# Fitting a nanobody to a Phytophthora effector

The surface this nanobody covers is mostly helical, with exposed leucine and tryptophan side chains bordered by charged residues. It belongs to an RxLR effector protein from Phytophthora parasitica. Every structure and every verdict on binding here comes from computation rather than experiment.

Target: MRKRSYVRQKQQILQEFVTKAEEYRLNKWLTNGETTYDVWTKLKLEDIPIDELNQFPAFKTYVKYAQQFDDDAYRNWRAYDHPQMVGNSEKEMSVKLWLWAEHKRPDEYVRMALGLER

Starting nanobody: EVQLVESGGGLVQPGGSLRLSCAASGSISLVVESAWYRQAPGKGRELVAGINIFGDTKYADSVKGRFTISRDNAKNTLYLQMNSLRPEDTAVYYCAFGAWELSGFQLKTYWGQGTLVTVSS

Modelled complex:
């Protein structure tokens, strides 16, 4: 095995492990009922200017979790009201509003998620 | 109702540059994405460039490396810097803001009336 080929193969294996570990962490947060704000706080995102967030791997982790959280909430939204404890951070609220627009969520769903009249 | 007003269009020679501006006539809160579209005669409206709240940009392949979208958050003004212009860039250019309307929390797209860009020898 050539030295360059061996190094590249090892890097691919490590990247796959990191990806699996991240998936496990995200799933654990979801099953533990962590809100998106809980994760926002754990990842220490509040003090980062909104136009710098994309430079931080922690923000990419947050977005993945928020997407999974929203997909889970959306799947059953007509059966149960699940207001998403929003309003603790104006910055996180802006991110969630962006996410709902990106996913083209119905206006009625977004009002339910915000705890507003449906 | 809030109105978007484009400016900076005009006639320019191939290889020239123009800077388009888009300003709101009122306050638009909760903007999540802004974009420039264009429509050439006899064609549909196509996306030229977009920018989201994080500063992530996207561009049509035909303008990559030549056009730059930017935004002044303090002035809520959207810009398009167009360099190395070509005759095929001739079109009416429209700005668009995607925003949650405060009344009723409905997602709405606000459109400008357009500004003409003509690239000709």
């Amino acid at each position: 095995m050539r030295k360059r080929s061996y190094v590249r193969q090892k890097q691919q294996i490590l990247q796959e492990f990191v990806t699996k570990a991240e998936e496990y962490r995200l799933n654990k947060w979801l099953t533990n009922g962590e809100t998106t704000y809980d994760v926002w706080t754990k990842l220490k995102l509040e003090d980062i200017p909104i136009d710098e967030l994309n430079q931080f791997p922690a923000f990419k982790t947050y977005v993945k979790y928020a997407q999974q959280f929203d997909d889970d909430a959306y799947r059953n939204w007509r059966a149960y009201d699940h207001p998403q404890m929003v309003g603790n951070s104006e910055k996180e609220m802006s991110v969630k509003l962006w996410l709902w627009a990106e996913h083209k969520r119905p206006d009625e769903y977004v009002r339910m998620a915000l705890g507003l009249e449906r | 109702e809030v109105q978007l007003v484009e400016s900076g269009g005009g006639l320019v020679q191939p290889g020239g540059s123009l800077r388009l501006s888009c300003a709101a006539s009122g306050s638009i809160s909760l903007v999540v994405e802004s974009a420039w579209y264009r429509q050439a005669p006899g064609k549909g409206r196509e996306l030229v460039a977009g920018i989201n709240i994080f500063g992530d940009t996207k561009y049509a392949d035909s303008v990559k490396g030549r056009f730059t979208i930017s935004r002044d958050n303090a002035k809520n003004t959207l810009y398009l810097q167009m360099n190395s212009l070509r005759p095929e860039d001739t079109a009416v250019y429209y700005c668009a803001f995607g925003a949650w309307e405060l009344s009723g929390f409905q997602l709405k797209t606000y459109w400008g009336q357009g500004t003409l860009v003509t690239v000709s020898s």

Residues are numbered sequentially along each chain, without an antibody numbering scheme. All mutations are in the binder, and each candidate is built on and compared with the best design so far.

## Q106→R

What does arginine do at this CDR3 position? The modelled interaction gets stronger, and the mutation stays. Like glutamine, it rests against the target's acidic D107, but it also approaches the like-charged R111, so the contacts don't clearly explain the gain.

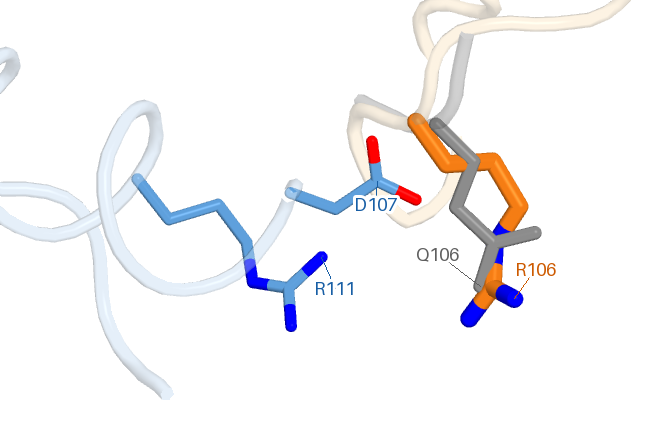
Q106→R beside target D107 and R111, with the old side chain gray, the new one orange and target residues blue. Dashes in these pictures mark polar contacts in a single prediction; the text goes by what most predictions agree on, which may be fewer bonds.

## L30→F, I53→L and G55→L

How do hydrophobic substitutions in CDR1 and CDR2 fare? They come out ahead in the prediction and are carried forward. F30 adds the target's M93 and S94 to leucine's contact with L97. Binder L53 keeps isoleucine's partners, target I50, S94 and W98, while L55 reaches target D51, which also gains a hydrogen bond from framework N73. Broader coverage may help, though the three mutations share the credit.

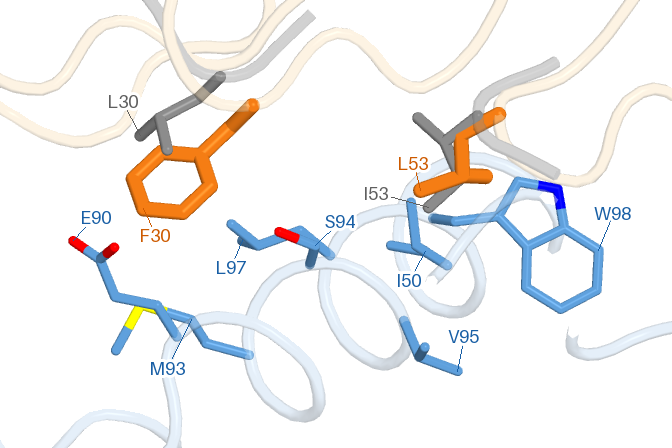
I53→L and L30→F near target I50, M93, S94, L97 and W98.

## V32→E

Can this CDR1 position take an acid? The calculation disfavors it. Valine sits against the target's L97 and W98, whereas glutamate keeps only W98. Placing a charge against these oily side chains is probably costly.

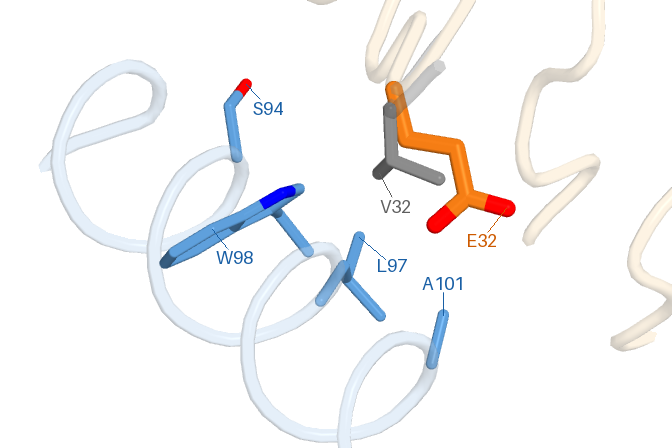
V32→E with target L97 and W98.

## V32→K and D56→G

What about lysine there, with glycine in CDR2? This candidate is a far poorer predicted binder. K32 leaves the target's L97 and W98 and only grazes A101. Glycine gives up aspartate's hydrogen bond to target N54, and binder W100 loses its bond to the target's L97 backbone. Either mutation could be responsible.

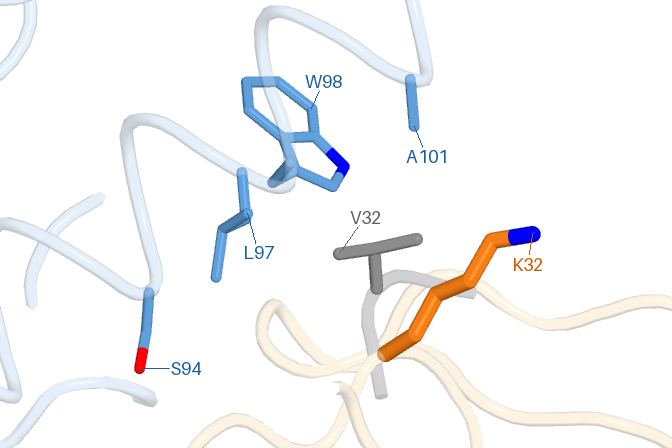
V32→K near target L97, W98 and A101.

## L53→G, G104→N and R106→Q

What follows from one CDR2 mutation and two in CDR3? The modelled interaction gets much weaker, with no reliable binding geometry. Glycine removes the side chain that met target I50, S94 and W98, and asparagine replaces a glycine whose backbone bonded to target R111. Their effects can't be separated from the return to Q106.

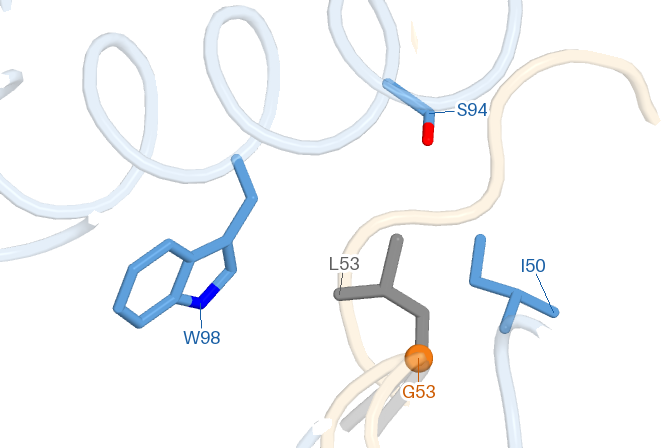
L53→G with target I50, S94 and W98.

## R106→G

Does position 106 need a side chain? The prediction is essentially unchanged, and arginine stays. Glycine hardly reaches the target's D107, which suggests that arginine's contact there contributes little.

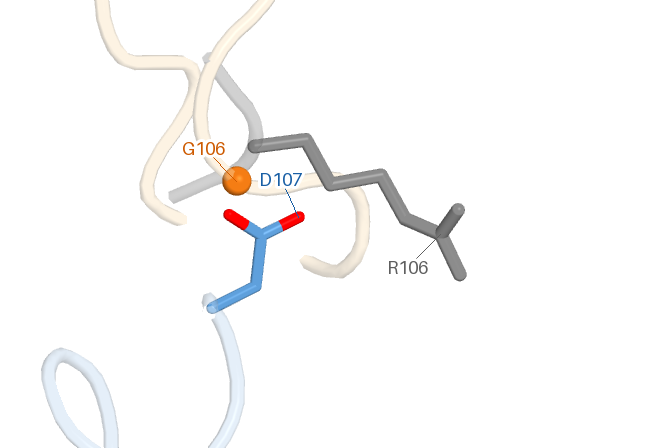
R106→G beside target D107.

## V32→T, L55→K and D56→K

How does threonine in CDR1 combine with two CDR2 lysines? The candidate falls far behind in the prediction, and its placement is uncertain. Threonine brings a hydroxyl to where valine met target L97 and W98, while the lysines replace the partners of target D51 and N54. No single culprit can be identified.

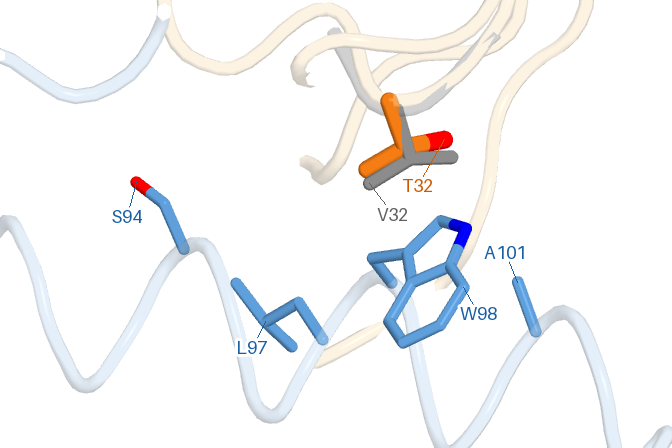
V32→T laid onto the earlier design's pose, near target L97 and W98.

## F30→R and L53→I

What if arginine enters CDR1 as isoleucine returns to CDR2? The pair is computed to be unfavorable. R30 keeps the target's L97 but loses M93 and S94, while I53 has the same neighbors as leucine. Losing the ring's broad contact may matter, but this pair doesn't isolate it.

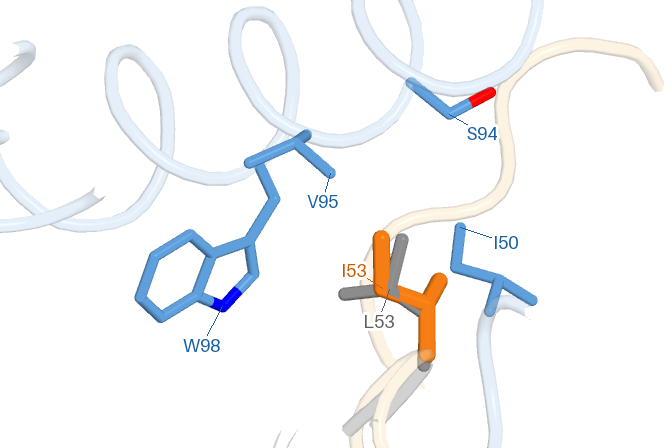
L53→I among target I50, S94 and W98.

## N52→D, L53→F and F54→M

Can three consecutive CDR2 residues change together? The calculation strongly disfavors this and finds no dependable pose. Binder N52 only brushed target W98, but F54 lay against target I50, N54, F59, V95 and W98. Moving the aromatic ring one position along, beside a new charge, may disrupt that fit.

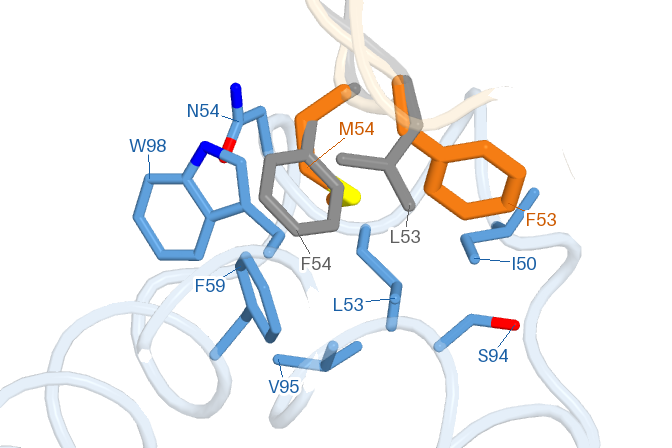
F54→M and L53→F laid onto the earlier design's pose, near target I50, F59, V95 and W98.

## L53→I

What does isoleucine do alone? It makes a poorer predicted binder. Both isomers touch target I50, S94 and W98, so the contacts don't explain the difference. Isoleucine branches closer to the backbone and may fit less comfortably. This mutation could also account for the setback seen alongside F30→R.

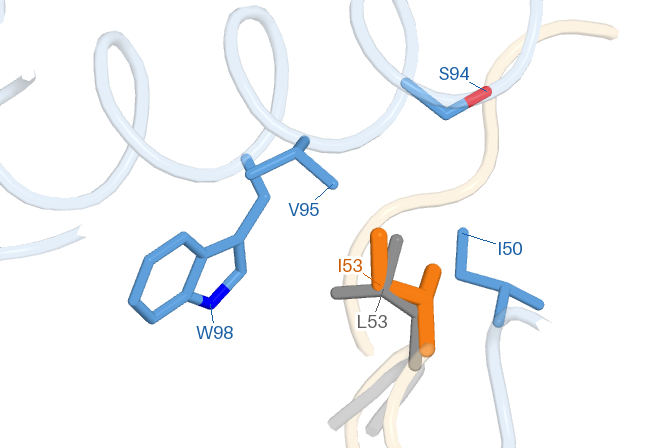
L53→I on its own, with target I50, S94 and W98.

## E33→S and D56→I

What happens when CDR1 and CDR2 each shed an acid? The modelled interaction weakens. Serine removes a potential repulsion with target E102 but makes no lasting contact. I56 touches target N54 without aspartate's hydrogen bond, and binder N73 loses its bond to target D51. Those losses may outweigh any electrostatic relief.

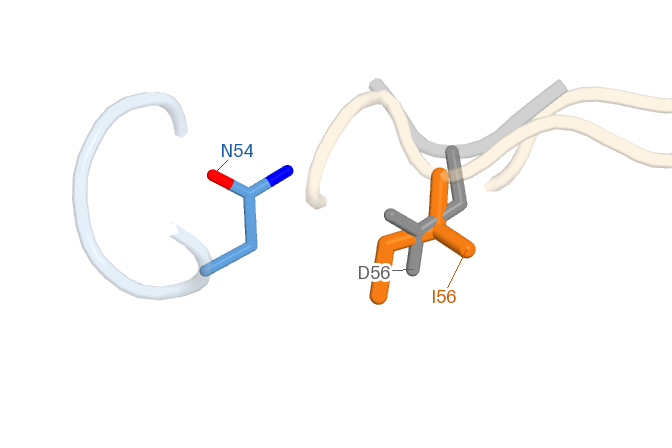
D56→I beside target N54.

## F30→V, F54→L and G104→P

How do two smaller hydrophobes and a CDR3 proline perform? They come out behind in the prediction. V30 misses target M93, and binder L54 keeps target N54, F59 and W98 but misses I50 and V95. Proline loses glycine's backbone bond to target R111. Reduced packing is a plausible cause, though no mutation is isolated.

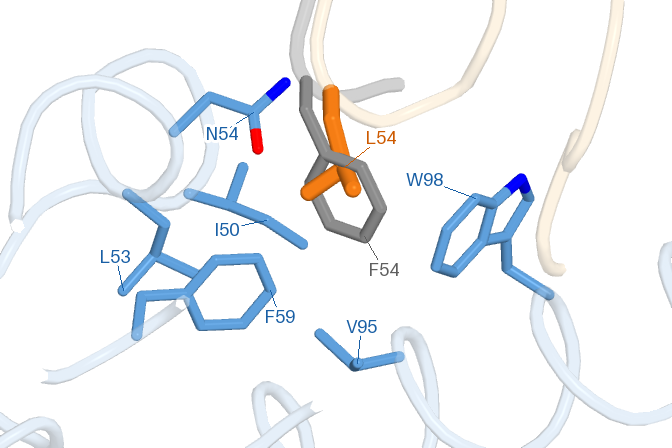
F54→L among target I50, N54, F59, V95 and W98.

## G104→P and F105→V

And the same proline with valine next door? The calculation favors this pair, and it joins the best design so far. Proline again gives up the bond to target R111. Where F105 touched target L97, L114 and L116, valine meets V110 and R111. Binder W100 now reaches target D107, and the backbone of binder L107 hydrogen-bonds to it. The pair may seat CDR3 better, but neither mutation can be credited alone.

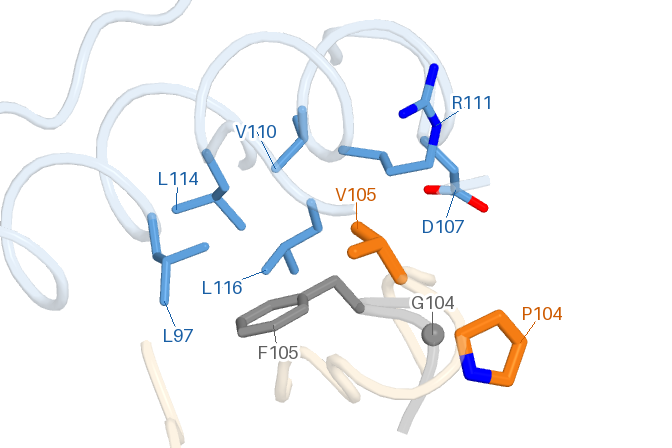
F105→V and G104→P near target L97, D107, V110, R111, L114 and L116.

## L55→F and L102→V

What comes of a larger CDR2 residue and a smaller CDR3 one? The result is a poorer predicted binder. F55 still touches only target D51, while framework N73 loses its bond to that residue. V102 drops leucine's glancing contacts with target M93, L97, L114 and L116. Either change may contribute.

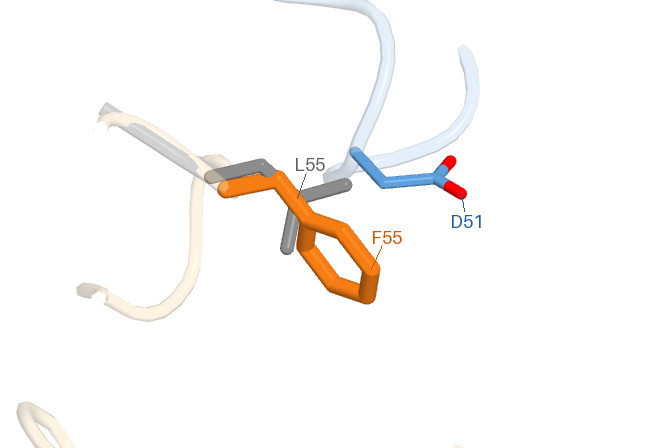
L55→F beside target D51.

## F30→N and L102→Y

Can the binder trade a CDR1 ring for one in CDR3? The trade is computed to be unfavorable. F30 spans target E90, M93 and L97, while the small, polar asparagine reaches only L97. Tyrosine settles against target L97 and L114, apparently without compensating.

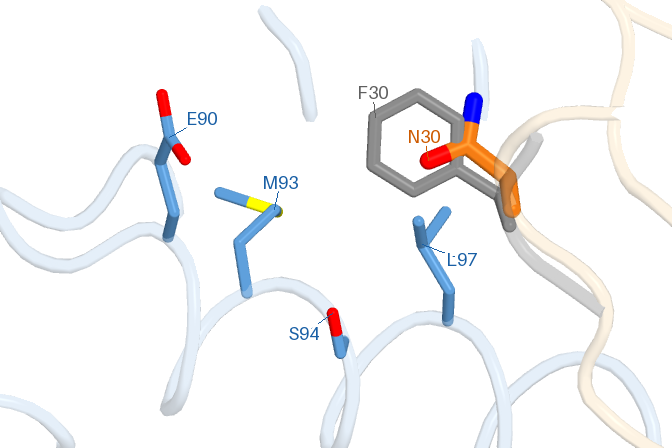
F30→N near target E90, M93 and L97.

## F30→V, F54→I and L55→G

What if three side chains in CDR1 and CDR2 shrink? The modelled interaction gets weaker. V30 touches target S94 and L97 but loses E90 and M93. I54 keeps its backbone bond to target N54 yet loses I50 and V95, and G55 only skims target D51 and N54. Thinner packing is the likely cost.

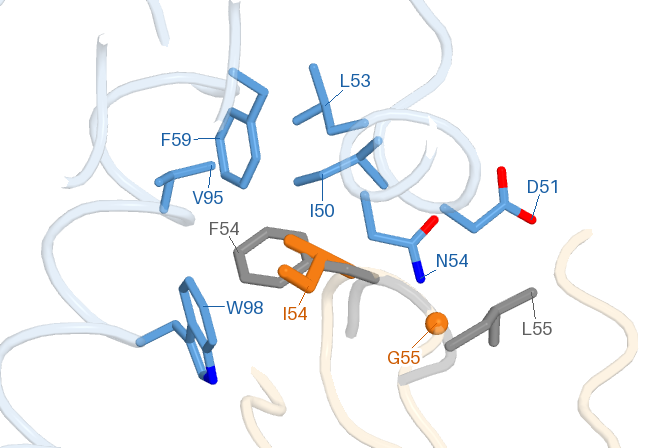
F54→I and L55→G near target I50, D51, N54, F59, V95 and W98.

## What this target wants

The best design overall carries L30→F, I53→L, G55→L, G104→P, F105→V and Q106→R. It is a far better predicted binder than the start, with a confidently modelled interface.

Final nanobody: EVQLVESGGGLVQPGGSLRLSCAASGSISFVVESAWYRQAPGKGRELVAGINLFLDTKYADSVKGRFTISRDNAKNTLYLQMNSLRPEDTAVYYCAFGAWELSPVRLKTYWGQGTLVTVSS

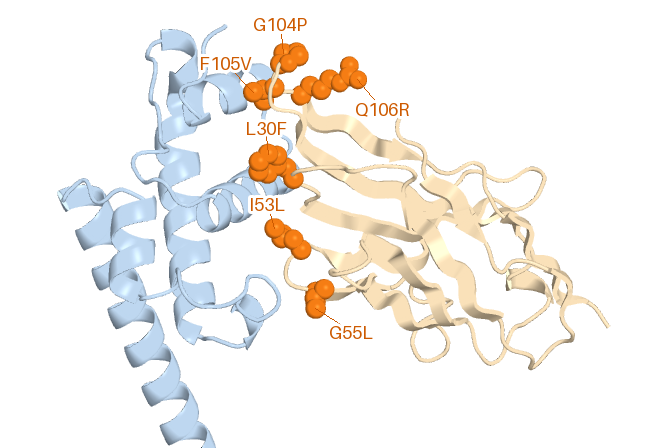
The final complex, with the target pale blue, the binder pale orange and side chains that differ from the start as orange spheres.

The predictions favor hydrophobic coverage around the target's L97 and W98. In the binder, that means valine at 32, leucine over isoleucine at 53, and apparently phenylalanine at 30 and 54, although those rings change only alongside other mutations. At the edge, binder L55 and N73 meet target D51, and D56 hydrogen-bonds to target N54.

In CDR3, the never-mutated W100 lies against target L97, W100, A101, D107 and V110, while binder L107 touches target A101 and bonds to D107. The calculation favors P104 paired with a compact V105, and accepts arginine or glycine at 106.

The predictions argue against charge at binder position 32. More tentatively, they disfavor removing the rings at 30 and 54 or giving up the hydrogen bond from D56.